Client: The target is the Sm domain of probable small nuclear ribonucleoprotein Sm D1 from Caenorhabditis elegans.

Target sequence: KLVRFLMKLSHETVNIELKNGTQVSGTIMGVDVAMNTHLRAVSMTVKNKEPVKLDTLSIRGNNIRYIILPDPL

Starting antibody Fv: VH: QVQLVQSGAEVKKPGASVKVSCKASGYAADFIALNWVRQAPGQGLEWMGEILFLDETTYYDEKFQGRVTMTRDTSISTAYMELSRLRSDDTAVYYCARSHGIYRPVFLYWGQGTTVTVSS VL: DIQMTQSPSFLSASVGDRVTITCRASQSSSNFWAWYQQKPEKAPKRLIYKTSPLSSGVPSRFSGSGSGTEFTLTISSLQPEDFATYYCQQHSRNTVTFGQGTKLEIK

Modelled complex:
């Protein structure tokens, strides 16, 4: 189910690509059913800009294009 | 098991439209980014576009802009690709495809294909 | 607008041969490249994603590598079931682009 999938992302360190091309790397603290994603230990790179480190970041789900994980082995 | 099951073959006349369905089941069906790829007889693979199931955001290849419409119905986990003003060179097998999970379009799962024949 | 060239378009080889298929992009791209195998009347099968990781169940004789504008698929010892058409694919910006394909035939 959708909720169960989202809960499995908690504590994962992920790369998230936003619809505008921004790259976000961080560790998931929580994800809700609308894909609103709360991260810690964040590195955020706006296209053509230097990376910015943030202690936390909340991303609205409608801005997310991809959450990049390896395929299962 | 992730599965993508497409609607059956279609025969159309030039100028008509075709709407192909793709029903998704299995892991994370409600979160997928579903892509459409076609292949004309004896030709290579041609990407048409992507639809995000969460909010119906679409990205179309420029070649199809204005003729293609991708939609979805989350209540039945089904995506649709409609191509209008068909020409004979639209004769192809049309595939839906997706990655595993919420991932960039590197297509692990493919539908069985839907043959669309456009002839006078 | 990223142009891709896949080479060779046609390759004739014997079982046991080492073969290499190359895709080049007109501009430097991300490492989100994939390789697909397609047999007649079948949907493509993904062999490799993100340049080098193998999909589950793909034999280790397949390998991928590359960076920048050039990406390769190598089959270290060709087997009878490997005769098929191969496509590279990259994702850049909002678009997906496939190479034109390499038909690998038995000699």
């Amino acid at each position: 189910k959708l909720v169960r999938f989202l809960m499995k992302l908690s504590h994962e360190t992920v790369n998230i690509e936003l619809k505008n091309g921004t790259q976000v790397s961080g560790t998931i603290m929580g994800v809700d059913v609308a894909m609103n994603t709360h991260l810690r230990a964040v590195s955020m790179t706006v296209k053509n800009k230097e990376p910015v480190k943030l202690d936390t970041l909340s991303i609205r789900g409608n801005n997310i294009r991809y959450i990049i994980l390896p395929d299962p082995l | 098991q992730v599965q993508l099951v497409q609607s059956g073959a279609e025969v159309k006349k030039p100028g008509a439209s075709v709407k192909v369905s793709c029903k998704a089941s299995g892991y994370a069906a409600d979160f997928i980014a579903l892509n459409w790829v076609r292949q004309a007889p004896g030709q290579g693979l041609e990407w048409m576009g992507e639809i995000l199931f969460l909010d119906e955001t679409t990205y179309y290849d420029e070649k199809f802009q204005g003729r293609v419409t991708m939609t979805r119905d989350t209540s039945i986990s089904t995506a649709y690709m409609e191509l209008s003003r068909l020409r004979s060179d639209d004769t192809a097998v049309y595939y839906c495809a997706r990655s595993h999970g919420i991932y960039r379009p590197v297509f692990l799962y493919w539908g069985q294909g839907t043959t669309v024949t456009v002839s006078s | 607008d990223i142009q891709m060239t896949q080479s060779p378009s046609f390759l004739s080889a014997s079982v046991g041969d080492r073969v290499t298929i190359t895709c080049r992009a007109s501009q430097s791209s991300s490492n989100f490249w994939a390789w697909y195998q397609q047999k007649p009347e079948k949907a493509p099968k993904r062999l490799i994603y993100k340049t080098s990781p193998l999909s589950s169940g793909v034999p280790s004789r397949f390998s991928g590598s590359g960076s920048g504008t050039e990406f390769t698929l190598t089959i270290s010892s060709l087997q009878p079931e490997d005769f098929a058409t191969y496509y590279c694919q990259q994702h850049s910006r909002n678009t997906v682009t496939f190479g034109q394909g390499t038909k690998l035939e038995i000699k």

Consultant: Every structure and outcome discussed here is a computed prediction, with no measurement behind it.

Client: Numbering each chain sequentially, what happens with heavy Phe31→Ile and Pro105→Ile?

Consultant: The variant ranks lower than the starting design, which remains the current lead. Heavy Phe31 originally rests against target Leu2 and Met35, and heavy Pro105 against target Tyr66. The variant cannot be placed reliably on the target, so what either isoleucine does is unclear.

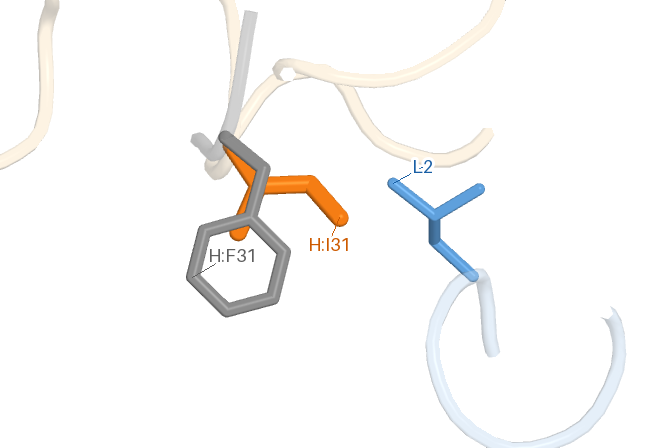
Heavy Phe31→Ile near target Leu2, with the old binder laid onto the new pose, the old side chain gray, the new one orange and the target blue. Dashes in these pictures mark polar contacts in a single prediction; the text goes by what most predictions agree on, which may be fewer bonds.

Client: What about light Tyr49→Arg and His91→Trp?

Consultant: That pair is computed to be unfavorable. In the current lead, light framework Tyr49 lies against target Asp71, while light His91 touches and hydrogen-bonds to target Tyr66. Arginine could in principle pair with the aspartate, but no trustworthy pose emerges to support that.

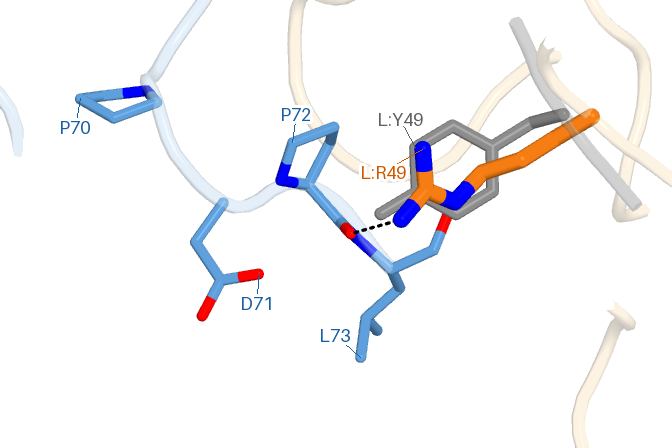
Light Tyr49→Arg beside target Pro70, Asp71, Pro72 and Leu73.

Client: And heavy Ile102→Phe and Tyr103→Thr, with light Asn94→Ser?

Consultant: This ranks slightly higher and becomes the current lead. In CDR-H3, Phe102 keeps the backbone hydrogen bond and packing with target Ile67 and also reaches target Leu2, Met35 and Arg65. Heavy Thr103 gives up the tyrosine's packing on target Ile68 and Leu69. Light Ser94 still hydrogen-bonds to target Arg65, with a backbone bond added. The ring may fill a largely hydrophobic patch better, though its contribution is not isolated.

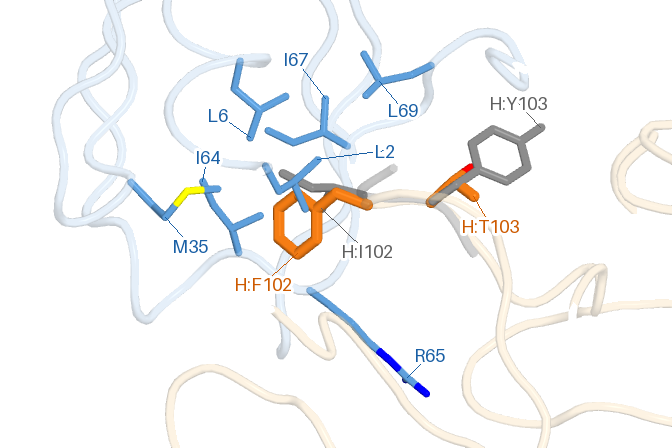
Heavy Ile102→Phe and Tyr103→Thr among target Leu2, Met35, Arg65, Ile67 and Leu69.

Client: How do heavy Leu52→His and Thr57→Asn fare?

Consultant: They are predicted to be deleterious together. Both original CDR-H2 residues lie against target Lys19, with Thr57 hydrogen-bonding to it and Leu52 also meeting target Arg65. The replacements may disturb the fit around these long side chains, but the new arrangement is too uncertain to tell.

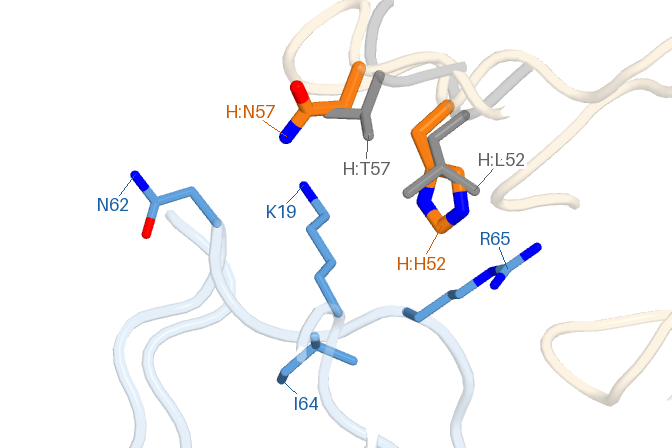
Heavy Leu52→His and Thr57→Asn with target Lys19, Asn62, Ile64 and Arg65.

Client: What of heavy His100→Trp, Phe102→Leu and Thr103→Ser?

Consultant: The variant ranks far lower. In the current lead, heavy His100 meets target Leu73, heavy Phe102 covers the patch around target Met35, and heavy Thr103 only grazes the target. Without a dependable model of the new complex, no single replacement can be blamed.

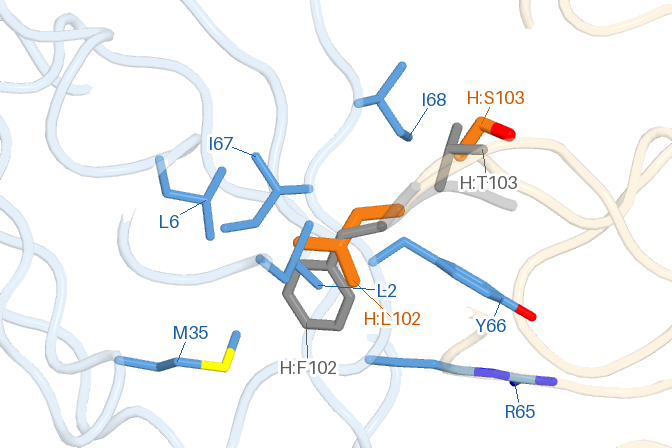
Heavy Phe102→Leu and Thr103→Ser near target Leu2, Met35, Tyr66 and Ile67.

Client: What do heavy Asp30→Thr and Ala33→Ile do?

Consultant: They are computed to be favorable, and both join the current lead. In CDR-H1, Ile33 reaches target Tyr66, where alanine had no stable contact. Heavy Thr30 loses the aspartate's hydrogen bond to the target Leu2 backbone and just brushes target Val33. Heavy Phe31 gains packing on target Leu6 and Met35, although CDR-H3 loses some on target Leu2 and Ile68. Better nonpolar coverage plausibly outweighs the losses, but the credit belongs to the pair.

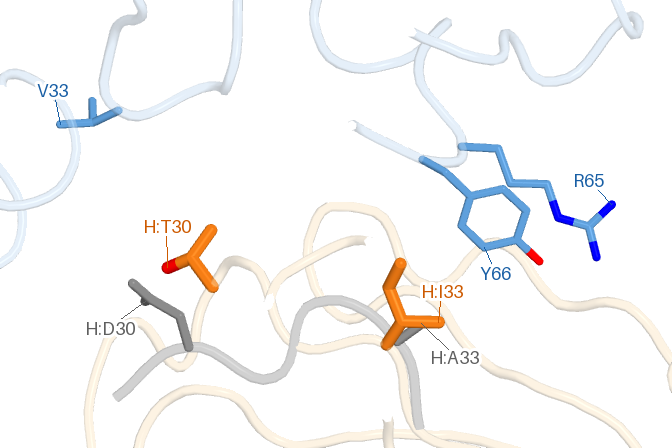
Heavy Asp30→Thr and Ala33→Ile with target Val33, Arg65 and Tyr66, the old binder overlaid on the new pose.

Client: And heavy Leu54→Tyr?

Consultant: It is predicted to be deleterious. This CDR-H2 leucine sits against target Ala34 and Gly61, whereas tyrosine hydrogen-bonds to the target Ala34 backbone and leans on target Met35. Meanwhile heavy Phe31 loses target Leu2, Leu6 and Met35. The larger ring may displace Phe31, costing more than the new contacts repay.

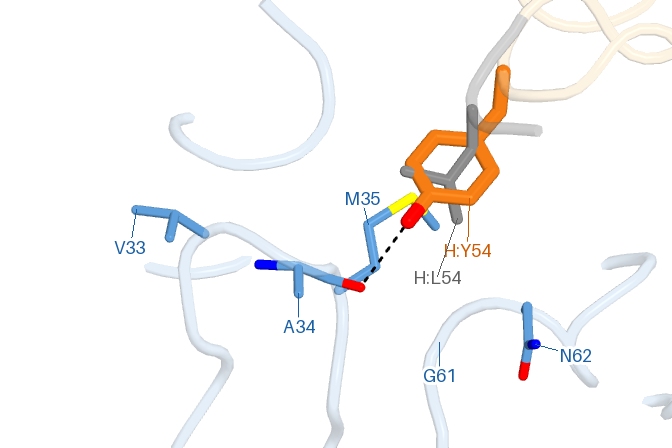
Heavy Leu54→Tyr beside target Ala34, Met35 and Gly61.

Client: How about heavy Thr103→Ser?

Consultant: It is predicted to be slightly beneficial and is carried forward. Threonine only skims target Tyr66, Ile67 and Ile68, while serine forms a backbone-to-backbone hydrogen bond with that isoleucine. Removing the branching methyl group probably lets the loop settle against the target strand.

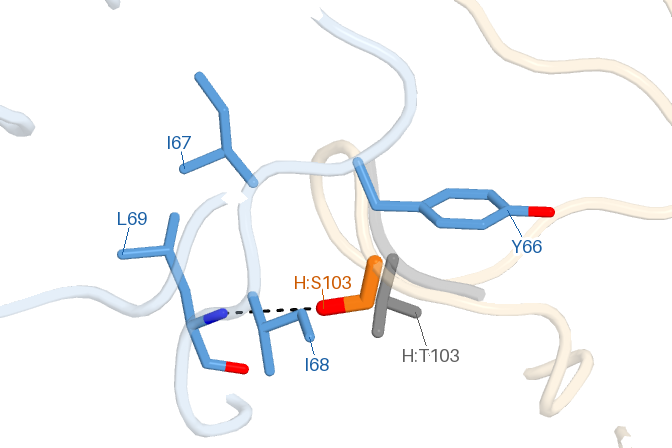
Heavy Thr103→Ser alongside target Tyr66, Ile67, Ile68 and Leu69.

Client: What comes of heavy Gly101→Ile with light Asn31→Lys?

Consultant: The combination is computed to be strongly unfavorable. Neither original residue has a stable target contact, nor does light Lys31. Heavy Ile101 gains packing on target Met35 and a backbone bond to target Ile67, but the antibody shifts, and heavy Glu50 and Leu52 lose their packing on target Tyr66 and Arg65, respectively. Glycine may permit a loop shape that isoleucine cannot adopt.

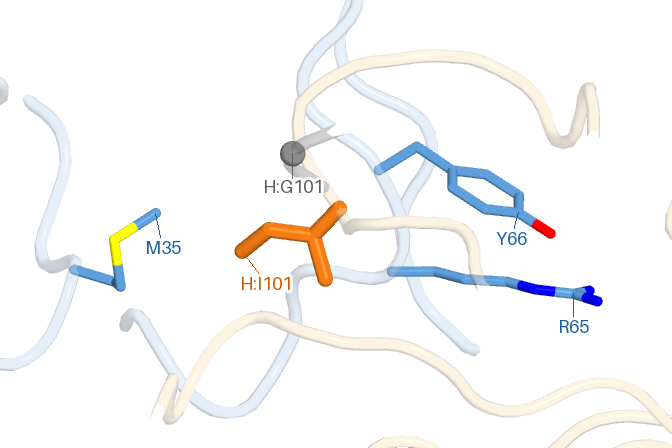
Heavy Gly101→Ile with target Met35, Arg65 and Tyr66, the old binder overlaid on the new pose.

Client: And heavy Thr57→Asn and Ser103→Thr, plus light Ser92→Tyr?

Consultant: This ranks far below the current lead. There, heavy Thr57 hydrogen-bonds to target Lys19 and heavy Ser103 to target Ile67, while light Ser92 has no lasting contact. The variant's placement is uncertain, so new contacts cannot explain the drop.

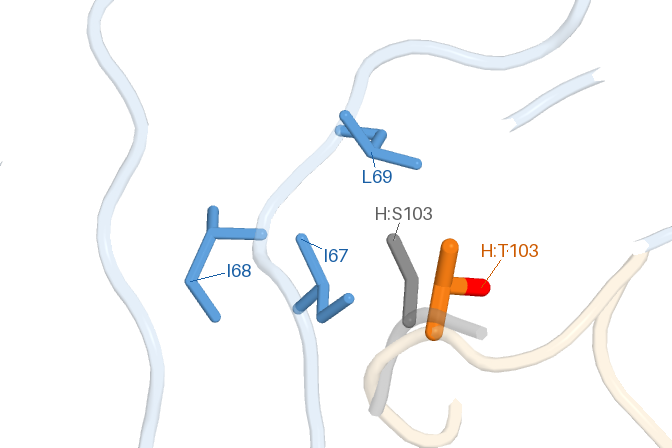
Heavy Ser103→Thr near target Ile67, Ile68 and Leu69.

Client: What about just heavy Thr57→Asn and Ser103→Thr?

Consultant: That also ranks far lower. Heavy Asn57 still touches target Lys19 but lacks the hydrogen bond, and heavy Thr103 loses the backbone bond to target Ile67. Heavy Glu50 and Phe102 also lose packing on that strand. Since serine and threonine at heavy 103 differ only slightly when compared alone, Asn57 probably accounts for most of the cost.

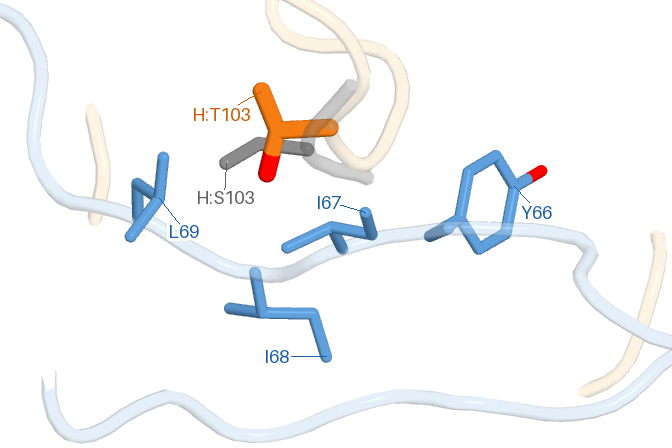
Heavy Ser103→Thr with target Tyr66, Ile67, Ile68 and Leu69.

Client: How do heavy Ile33→Trp, Asp55→Trp and Tyr59→Trp compare?

Consultant: They are predicted to be strongly deleterious. In the current lead, heavy Ile33 meets target Tyr66, heavy Asp55 forms a salt bridge with target Lys19, and heavy Tyr59 lies along target Arg65. Lost charge and added bulk are plausible causes, though there is no reliable pose to check.

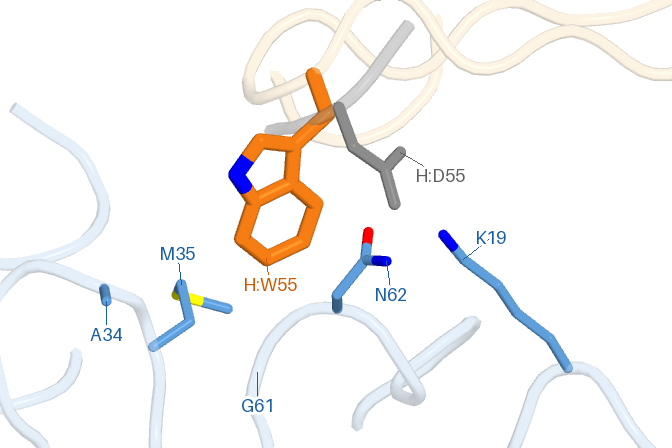
Heavy Asp55→Trp near target Lys19, Met35, Gly61 and Asn62.

Client: What about heavy Thr30→Trp, Phe102→Tyr and Arg104→His?

Consultant: This variant is computed to be highly unfavorable. Heavy Trp30 now reaches target Leu2, and heavy Tyr102 keeps its backbone bond to target Ile67 while adding a hydrogen bond to the target Ile64 backbone. However, heavy His104 preserves only the arginine's packing, losing the salt bridge to target Glu17, and heavy Phe31 leaves target Leu2, Val33 and Met35. Either loss could outweigh the gains.

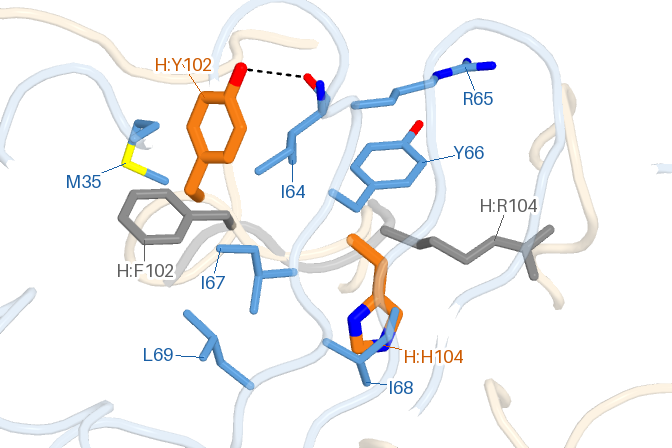
Heavy Phe102→Tyr and Arg104→His among target Met35, Ile64, Tyr66, Ile67 and Ile68.

Client: And heavy Ala28→Met and Leu54→Val, with light Phe32→Glu?

Consultant: They rank far lower. Heavy Met28 touches target Leu2 where alanine touched target Phe5. The shorter heavy Val54 no longer reaches target Ala34 or Gly61, and light Glu32 loses the ring's contact with target Ile68. Heavy Phe31 also slips off target Val33 and Met35, so thinner hydrophobic packing is a likely explanation.

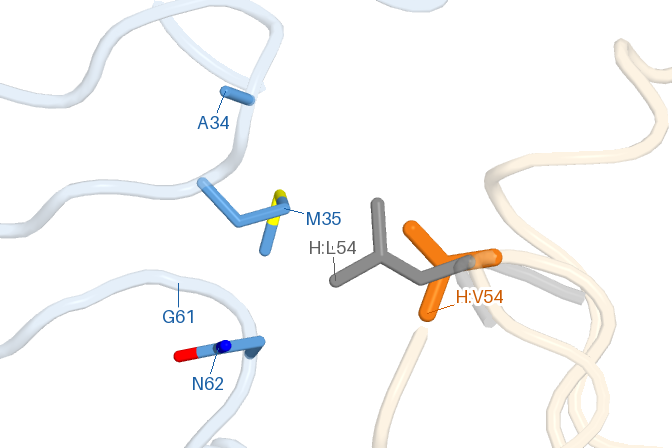
Heavy Leu54→Val beside target Ala34, Met35, Gly61 and Asn62.

Client: What happens with heavy Phe31→Leu and Thr57→Asn?

Consultant: The pair is predicted to be strongly deleterious. It removes the ring that spans target Leu2, Leu6, Val33 and Met35, along with the threonine bonded to target Lys19. No convincing complex emerges, leaving the new residues' contacts unknown.

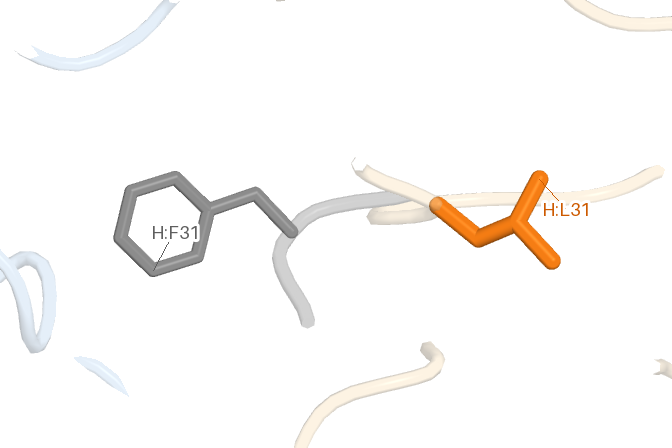
Heavy Phe31→Leu, with the old binder overlaid on the new pose and no target residue close enough to draw.

Client: How about heavy Ile33→Glu, Asp55→Glu and Ser103→Tyr?

Consultant: That set is computed to be very unfavorable. The original residues engage target Tyr66, Lys19 and Ile67, respectively. A charge beside the aromatic ring, a longer acid and extra bulk against the strand could each interfere, but the modelled pose is too doubtful to distinguish them.

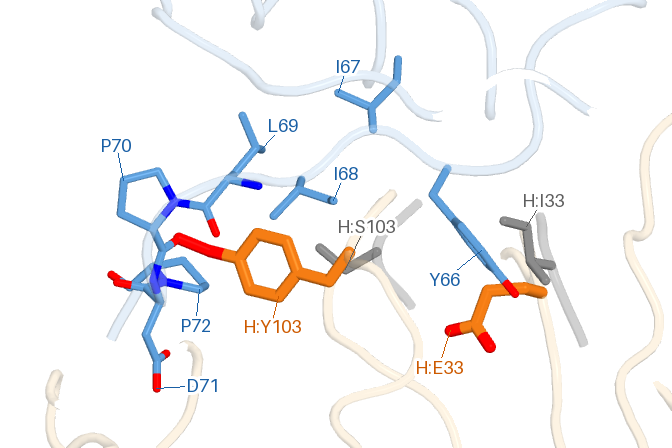
Heavy Ser103→Tyr and Ile33→Glu along target Tyr66 through Pro72.

Client: And heavy Phe31→Leu, His100→Ser and Ser103→Thr?

Consultant: The variant ranks lower. Heavy Leu31 holds none of the phenylalanine's contacts, heavy Ser100 loses target Pro72, and heavy Thr103 loses the backbone bond to target Ile67. Other heavy residues pick up target Leu2 and Met35, apparently without making up the difference.

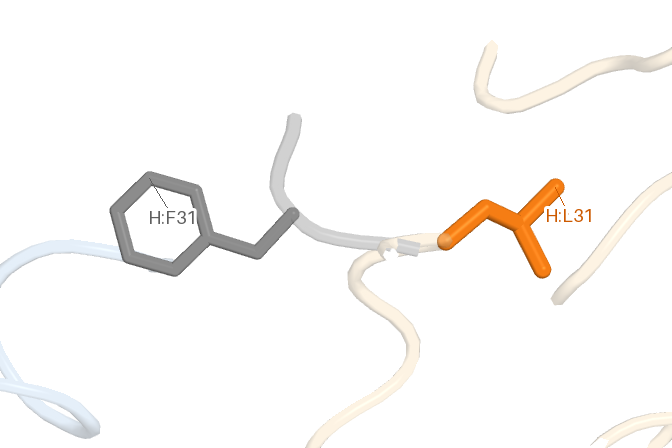
Heavy Phe31→Leu, with the old binder laid onto the new pose and no target residue within drawing range.

Client: Which design is best overall?

Consultant: The one carrying heavy Asp30→Thr, Ala33→Ile, Ile102→Phe and Tyr103→Ser, with light Asn94→Ser. It ranks far higher than the start, and its predicted interface is moderately confident.

Its sequence is: VH: QVQLVQSGAEVKKPGASVKVSCKASGYAATFIILNWVRQAPGQGLEWMGEILFLDETTYYDEKFQGRVTMTRDTSISTAYMELSRLRSDDTAVYYCARSHGFSRPVFLYWGQGTTVTVSS VL: DIQMTQSPSFLSASVGDRVTITCRASQSSSNFWAWYQQKPEKAPKRLIYKTSPLSSGVPSRFSGSGSGTEFTLTISSLQPEDFATYYCQQHSRSTVTFGQGTKLEIK

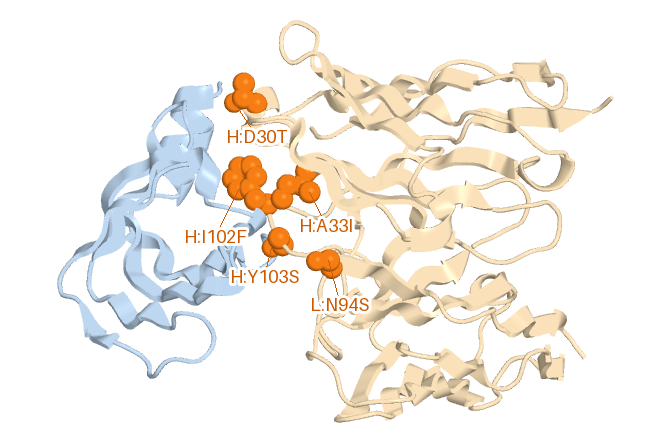
The whole final complex, with the target pale blue, the binder pale orange and side chains that differ from the start as orange spheres.

Client: What does this target want from a binder?

Consultant: The predictions favor a CDR-H3 whose backbone pairs with target Ile67, with phenylalanine at heavy 102 covering target Phe5 and Met35, and a small serine at heavy 103. Around it they favor well-fitted nonpolar side chains: heavy Phe31 on target Leu2, Leu6, Val33 and Met35, heavy Ile33 and Pro105 on target Tyr66, heavy Leu54 on target Ala34 and Gly61, and light Phe32 on target Ile68.

They also favor partners for the target's charges: heavy Asp55 and Thr57 for target Lys19, heavy Glu50 and light Ser94 for target Arg65, and heavy Arg104 for target Glu17.

They disfavor tyrosine at heavy 54 and, judging from combined replacements, asparagine at heavy 57, aliphatic residues at heavy 31 and isoleucine at heavy 101. Variants that gain local contacts while pulling heavy Phe31 off its patch consistently rank lower.